The surface this binder covers runs from a helical patch across neighbouring strands of a DUF4864 domain-containing protein from an Acidimicrobiaceae bacterium. It mixes exposed hydrophobic side chains with charged and polar groups. All structures and binding outcomes here are computer predictions, not measurements.

Target sequence: MAPTTNPNETVMCIEPYKTAVHERILTQIASLRDGAYEQAREHASESFKSSVDVAGFREIIESGFPFLAENQSVAFGRCRINDGTATVEVRFGEEPAITLVYFLVQSDNRWWIDGASPAVDGLADKIESS

Starting minibinder, 89 residues: RERERERIREILKEVARIIEELRREYKNEEEEILYTFLLRFVDAFAAKVPGIPDDDLESFLVRISRLLSYYYNFVFNRAEKYKDLYEDD

Predicted complex (target, then binder):
């Protein structure tokens, strides 16, 4: 059952959307850890896939986000949603931890990964630990 | 040959300089972190230039340009698109 929200208001993720976005992220990470970059790319939005082929996706991960394919703990933080878009904080590893904000878009009643960005908390932890 | 390798180093230095200038122009904490991420990426690729075979230098530059475009689109531009959801906590 879809949440009853104002279309222009940001709210915390509730079920079933919270589980849906978490599962999308975890499934992509599992594919990355298996080296299955073709499968991992299929969890991205159509906008991403139209611009980035499998070889390009692999290069993005290996060059900028190699920790996604490493065997590290994954923990979720704040999850927010507004009218077919969502953000999810995802923490990778333990001291030092890296936190990303994942961006997701809803299409055909399913959620797809549209991008990700480093979060302030993750960089602060790195600077403090150094 | 060596001229081409020097050209690539110069291009990467110029890209880093432009990113640094953009970082200084924006005082937003999220944007500063995004530009810092891009600088680390450019620095990592610049460090690989000595190990790239001469025959692969031009394709390496094309790869870097493509990757910078991908990061700009799917890190920086997406952070802007979604900022109302994750800012102002």
């Amino acid at each position: 059952m879809a949440p009853t929200t104002n279309p222009n208001e940001t709210v915390m993720c509730i079920e079933p959307y919270k589980t849906a976005v978490h599962e999308r992220i975890l499934t992509q990470i599992a594919s990355l850890r298996d080296g299955a970059y073709e499968q991992a790319r299929e969890h991205a939005s159509e906008s991403f896939k139209s611009s980035v082929d499998v070889a390009g996706f692999r290069e993005i991960i290996e060059s900028g986000f190699p920790f996604l394919a490493e065997n590290q703990s994954v923990a979720f933080g704040r999850c927010r949603i507004n009218d077919g878009t969502a953000t999810v904080e995802v923490r990778f590893g333990e001291e030092p931890a890296i936190t990303l904000v994942y961006f997701l878009v809803q299409s055909d009643n399913r959620w797809w990964i549209d991008g990700a960005s480093p979060a302030v908390d993750g960089l602060a932890d790195k600077i403090e630990s150094s | 040959r060596e001229r081409e390798r020097e050209r690539i180093r110069e291009i990467l230095k110029e890209v880093a300089r432009i990113i640094e200038e953009l970082r200084r122009e924006y005082k937003n904490e999220e944007e500063e972190i995004l530009y810092t991420f891009l600088l680390r990426f450019v620095d990592a690729f610049a460090a690989k230039v000595p190990g790239i075979p001469d025959d692969d230098l031009e394709s390496f530059l094309v790869r870097i340009s493509r990757l910078l475009s991908y990061y700009y689109n799917f890190v920086f531009n997406r952070a802007e698109k979604y900022k109302d959801l994750y800012e102002d906590d």

The binder's second helix lies against target Gly64, Phe65 and Pro118, while its third runs from target Glu59 to the strands around Phe103. Substitutions are always in the binder. Each mutant is compared with the working design, the best so far, which is initially the starting sequence.

Do Leu34→Val, Asp88→Ala and Asp89→Asn together make the binder bind better?

Prediction: No, it binds worse. Leu34 only grazes target Ser117 and Pro118, and neither tail aspartate has a steady partner. The mutant cannot be placed reliably, and these sparse contacts do not explain why.

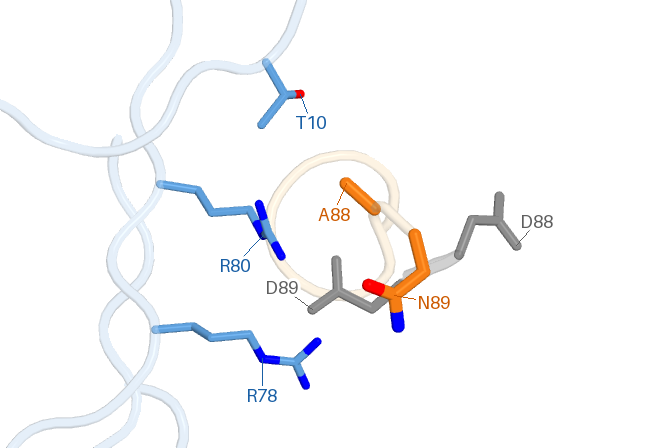
Asp88→Ala and Asp89→Asn near target Thr10, Arg78 and Arg80, with old side chains gray, new ones orange and target residues blue. Throughout, dashed lines are the polar contacts of just the one model drawn; the discussion ignores those that don't recur across predictions.

How does the Phe37→Trp mutant fare against the working design?

Prediction: It fares worse. Phe37, in the second helix, rests against target Gly64, Phe65 and Pro118. With tryptophan the binding arrangement is uncertain; the larger ring may not fit with the rest of the interface unchanged.

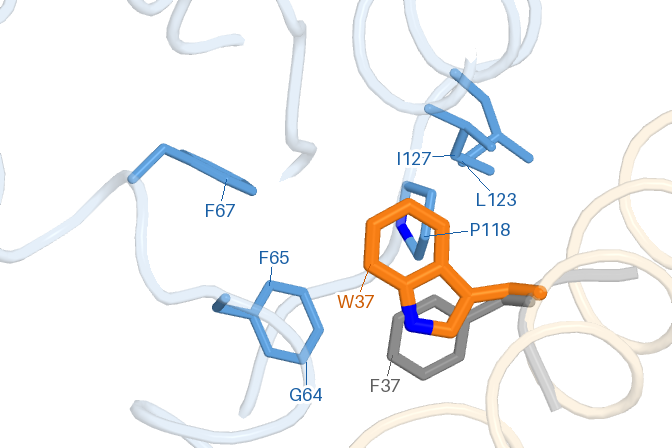
Phe37→Trp beside target Gly64, Phe65, Phe67 and Pro118.

How does Leu85→Ile change affinity?

Prediction: It probably lowers it sharply. Leu85, late in the third helix, nestles among target Thr10, Ile81, Asn82, Thr85, Ala86 and Thr87, and its backbone hydrogen-bonds to target Arg80. Isoleucine yields no dependable complex. It is equally hydrophobic, so shape may matter here.

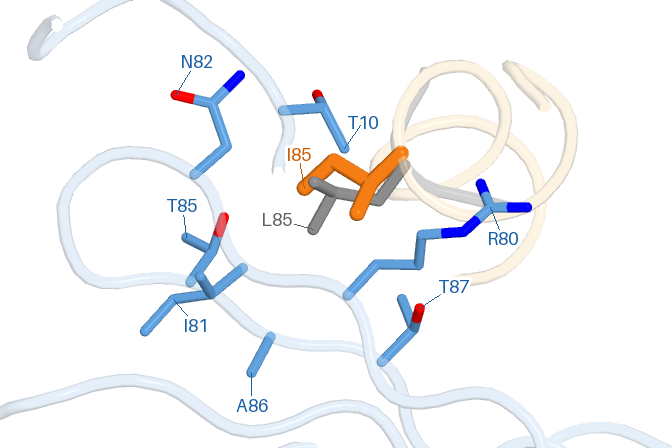
Leu85→Ile among target Thr10, Arg80, Ile81 and Thr87.

Does Ala79→Val improve binding?

Prediction: No, it binds far worse. Ala79, in the third helix, just brushes target Phe103 and Ser117, and the valine mutant has no clear docking position. Crowding, or valine's weaker preference for helices, could be responsible.

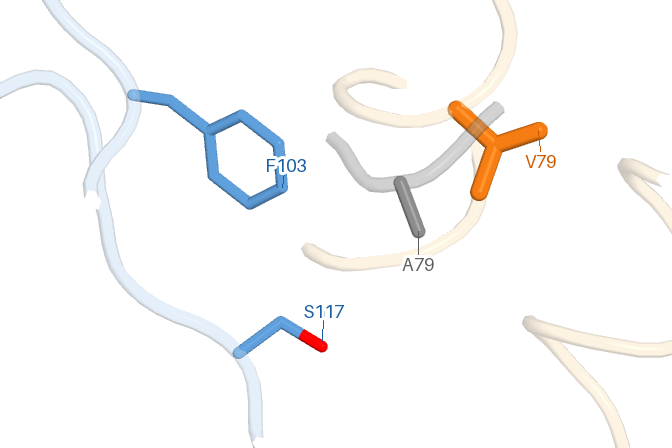
Ala79→Val near target Phe103 and Ser117.

How does Leu85→Gln compare with the working design?

Prediction: It fares far worse, with no trustworthy placement. A polar amide is plausibly a poor replacement for leucine's hydrocarbon against target Ile81 and Ala86.

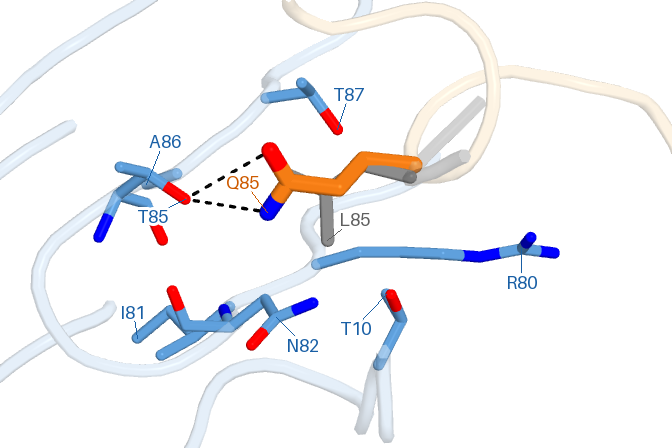
Leu85→Gln among target Arg80, Ile81, Ala86 and Thr87.

What do Leu34→Val, Phe37→Trp and Asp88→Ala together do to affinity?

Prediction: They probably lower it greatly, and the complex is poorly defined. Of the original residues, only Phe37 makes substantial contact, around target Phe65. Tryptophan there is already unfavorable alone, but the blame cannot be divided among the three.

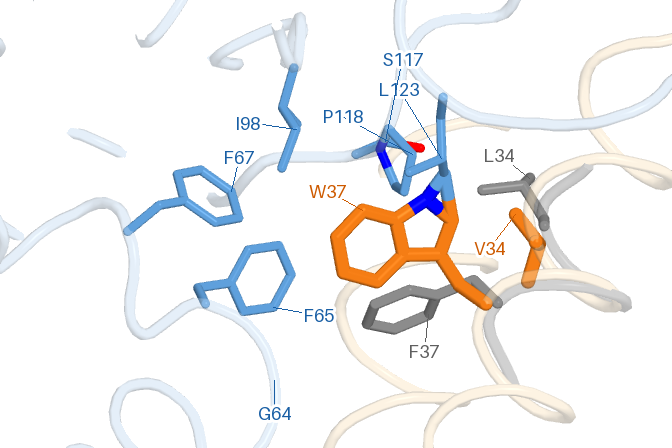
Phe37→Trp and Leu34→Val near target Phe65, Ser117 and Pro118.

Do Phe37→Trp, Tyr70→Trp and Leu85→Val make the binder bind better?

Prediction: Yes, binding rises greatly, and this becomes the working design. Trp37 keeps phenylalanine's partners, reaches target Phe67 and Leu123, and hydrogen-bonds to the target's Gly64 backbone. In the third helix, Tyr70 lies against target Val52, Gly56 and Ile60; Trp70 gives up Gly56, adds Phe48 and Ser51, and hydrogen-bonds to that serine. Tryptophan suits such sites by offering a broad nonpolar face and a hydrogen-bond donor. Val85 covers a smaller patch than leucine: target Arg80, Ile81, Ala86 and Thr87.

The binder also shifts. Its Phe41 reaches target Ile60 and its Lys48 pairs with target Glu59, while its Phe74 leaves target Ser51 and Val52. This repositioning may be what accommodates Trp37, but the credit belongs to the combination.

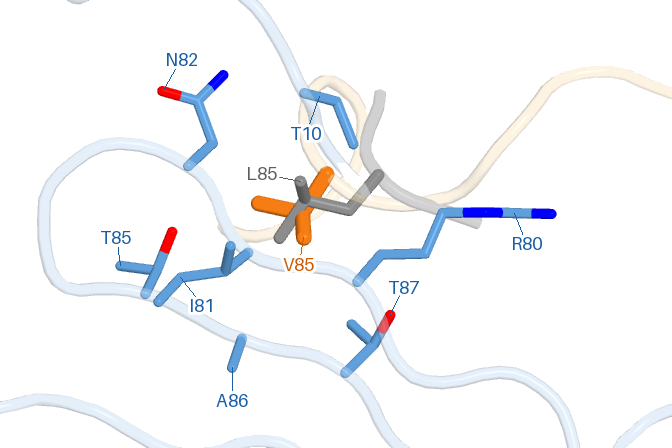
Leu85→Val beside target Arg80, Ile81, Ala86 and Thr87.

How does the Leu67→Phe mutant fare?

Prediction: It fares far worse. Leu67, in the third helix, sits against target Glu59 and Ile60. Phenylalanine leaves Glu59 and extends to target Ser63, Gly64 and Phe65, while binder Trp37 loses its hydrogen bond and binder Lys48 its salt bridge. The ring may intrude on space the second helix uses.

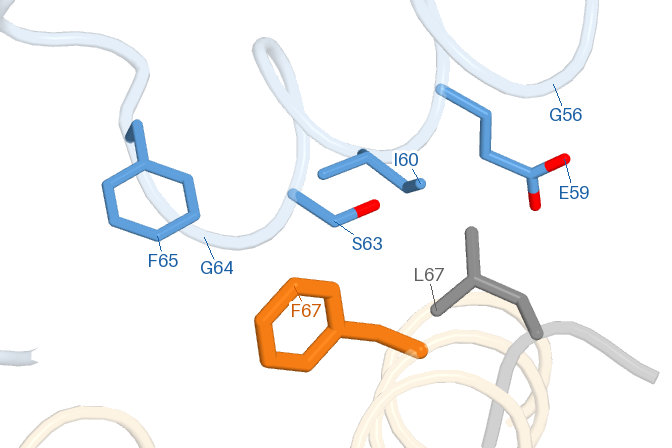
Leu67→Phe near target Glu59, Ile60, Gly64 and Phe65.

How does Ile52→Met change affinity?

Prediction: It probably raises it, and Met52 is carried forward. Neither residue at this loop position steadily touches the target. Binder Arg63 gains contact with target Glu59, while binder Lys48 loses its bonds to target Glu59 and Ser63. Any benefit seems indirect; the contacts do not account for it.

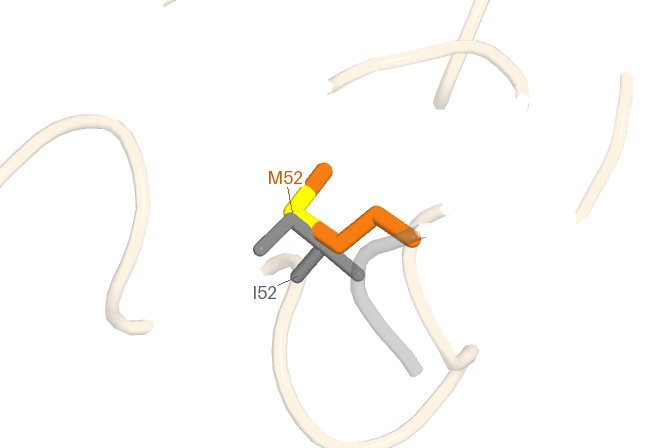
Ile52→Met, with no target residue close enough to draw.

Does Asp88→Ala alone improve binding?

Prediction: No, it binds far worse. Asp88 now skims target Arg80. Alanine touches target Thr10 and makes a backbone hydrogen bond to Arg80, but binder Trp37 loses its hold on target Gly64. Removing a negative charge near an arginine may hurt despite the added local contacts.

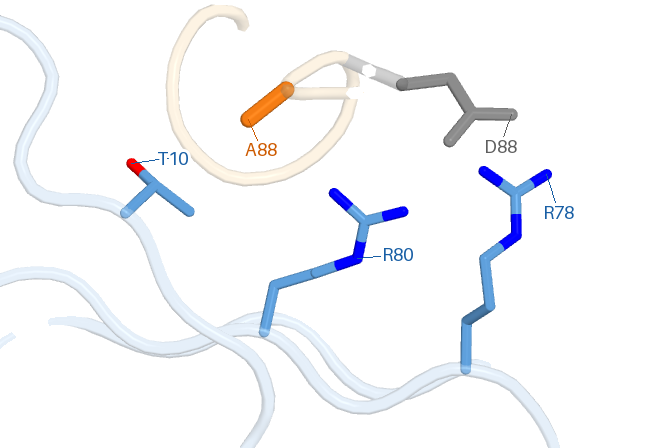
Asp88→Ala near target Thr10, Arg78 and Arg80.

How does a mutant with Ile33→Val, Glu87→Tyr and Asp88→Ala fare?

Prediction: It fares far worse. Val33 keeps isoleucine's contacts with target Pro118 and Val120 and adds Leu123. Tyr87 gives up glutamate's backbone hydrogen bond to target Arg80 and merely grazes Val120, while Ala88 meets target Thr10. Asp88→Ala alone is already costly, so the other two cannot be judged.

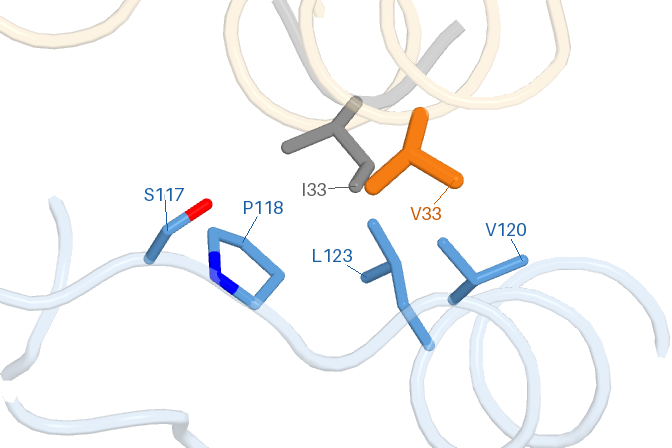
Ile33→Val beside target Pro118, Val120 and Leu123.

How do Phe41→Met, Phe74→Val and Arg78→Gln affect affinity?

Prediction: They probably lower it sharply, leaving no reliable complex. Phe41 covers target Ile60, Ser63 and Gly64; Phe74 meets target Phe48, Phe103, Gly115 and Ala116; Arg78 forms a salt bridge with target Asp114. Losing two rings and a charge pair could explain the drop.

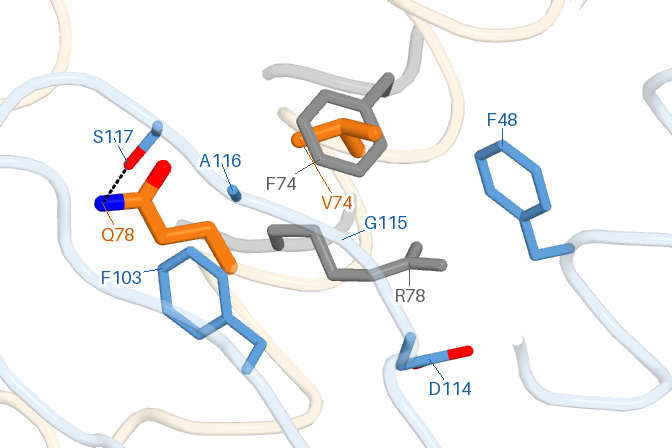
Arg78→Gln and Phe74→Val near target Phe48, Phe103 and Asp114.

Does Leu34→Val alone strengthen binding?

Prediction: No, binding stays about the same, and Leu34 remains. Neither side chain steadily contacts the target in this arrangement, which probably explains the tolerance.

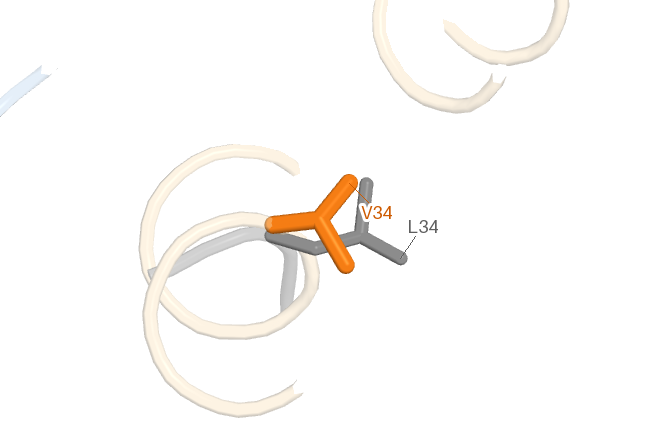
Leu34→Val, with no target residue close enough to draw.

How does the mutant carrying Glu29→Gly, Phe41→Thr and Tyr86→Ser fare?

Prediction: It fares far worse and cannot be docked convincingly. Glu29 leans on target Val120, Phe41 on the patch around target Ile60, and Tyr86 on target Thr87 and Val101. Smaller residues would cover less surface, and glycine may loosen the helix.

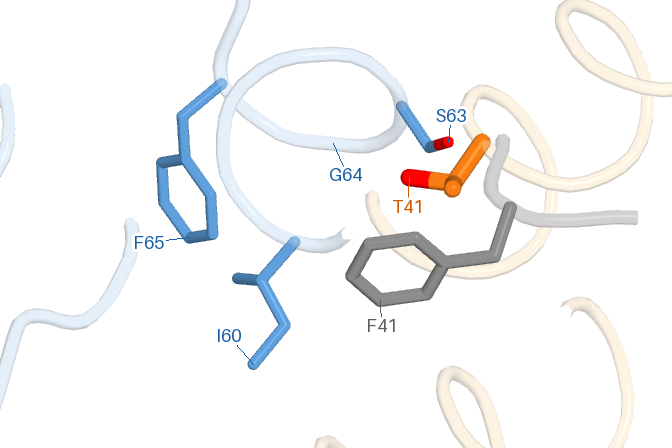
Phe41→Thr near target Ile60, Ser63, Gly64 and Phe65.

What happens to affinity with Glu29→Leu, Arg78→Lys and Tyr86→Leu?

Prediction: It probably falls steeply, and the binder's position is uncertain. Leucine at 29 could suit target Val120. However, lysine may not reproduce arginine's bonds to both the side chain and backbone of target Asp114, and Leu86 lacks tyrosine's flat face. No single cause is isolated.

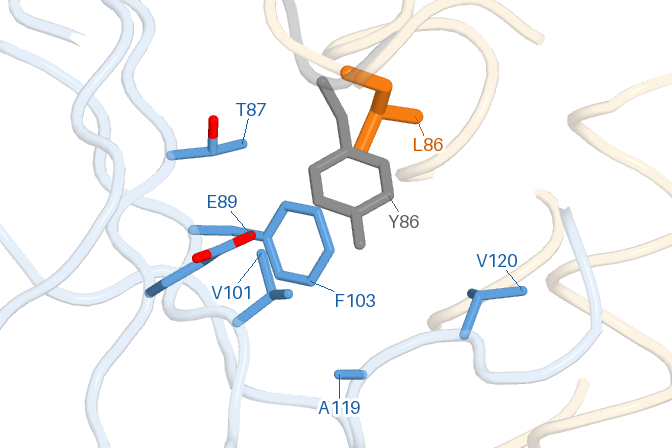
Tyr86→Leu near target Thr87, Val101 and Phe103.

Do Phe41→Tyr, Phe45→Tyr and Glu87→Lys improve binding?

Prediction: No, it binds far worse, with no settled arrangement. Both phenylalanines touch target Ser63, and added hydroxyls could be hard to bury there. Lys87 may also repel target Arg80, which hydrogen-bonds to the backbone of Glu87.

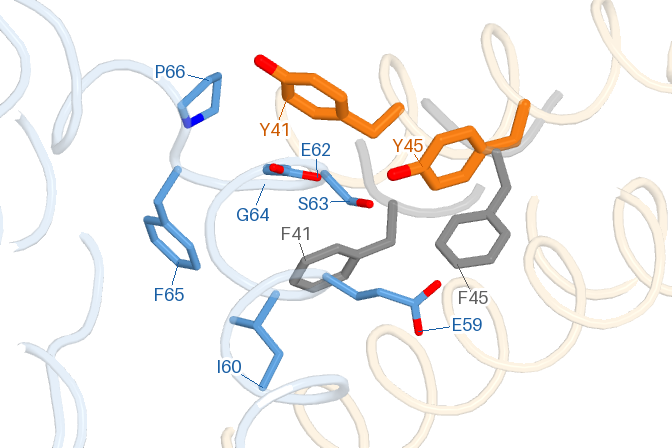
Phe41→Tyr and Phe45→Tyr, overlaid on the working design's pose, near target Ile60, Ser63 and Gly64.

How does the Asn73→Lys mutant fare?

Prediction: It fares far worse. Asn73, in the third helix, has no steady target partner. Lysine brushes target Ser51, while binder Trp70 loses its hydrogen bond to that serine, Trp37 its bond to target Gly64, and Phe74 its contact with target Phe103. The longer side chain may unsettle these neighbouring interactions.

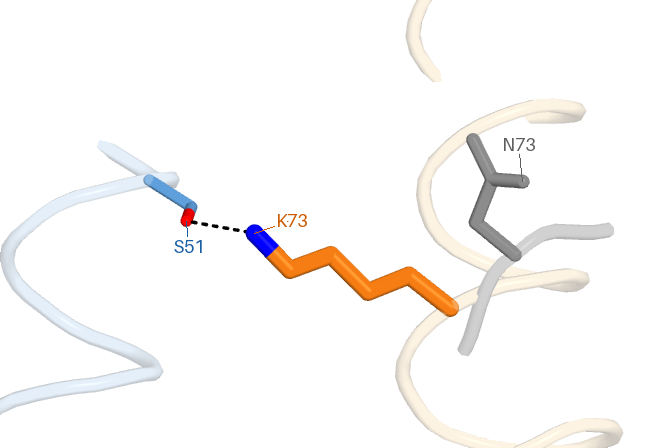
Asn73→Lys near target Ser51.

The best design overall carries Phe37→Trp, Ile52→Met, Tyr70→Trp and Leu85→Val. It has a confidently modelled interface and is predicted to bind far better than the starting design.

Final sequence: RERERERIREILKEVARIIEELRREYKNEEEEILYTWLLRFVDAFAAKVPGMPDDDLESFLVRISRLLSWYYNFVFNRAEKYKDVYEDD

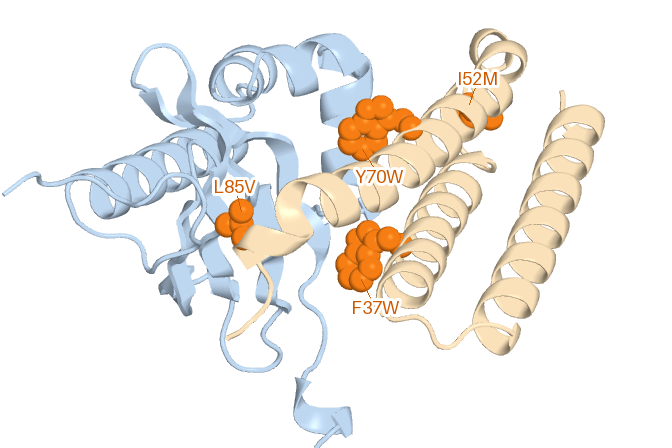
The final complex, with the target pale blue, the binder pale orange and side chains that differ from the start shown as orange spheres.

Against this target, the predictions favor aromatic coverage of the helical patch: binder Trp37 at target Gly64 and Phe65, Phe41 at Ile60, and Trp70 at Phe48 and Ser51, with the smaller Leu67 alongside. The tryptophans are supported only as a set with Val85. On the strands, the favored design places binder Phe74 and Tyr82 against target Phe103, and Val85 and Tyr86 against target Thr87.

Charge complements this packing. Binder Arg63 pairs with target Glu59, Arg78 and Lys81 with target Asp114, and the acidic tail with target Arg80 through Asp89. Several of these roles rest on modelled contacts or grouped substitutions only. Away from the interface, methionine is preferred to isoleucine at binder position 52.

The predictions discourage phenylalanine at binder position 67, lysine at 73, alanine at 88 and, in the starting design, valine at 79 or isoleucine or glutamine at 85. They also weigh against combinations that strip away interface rings, and against assuming that more local contacts mean higher predicted affinity.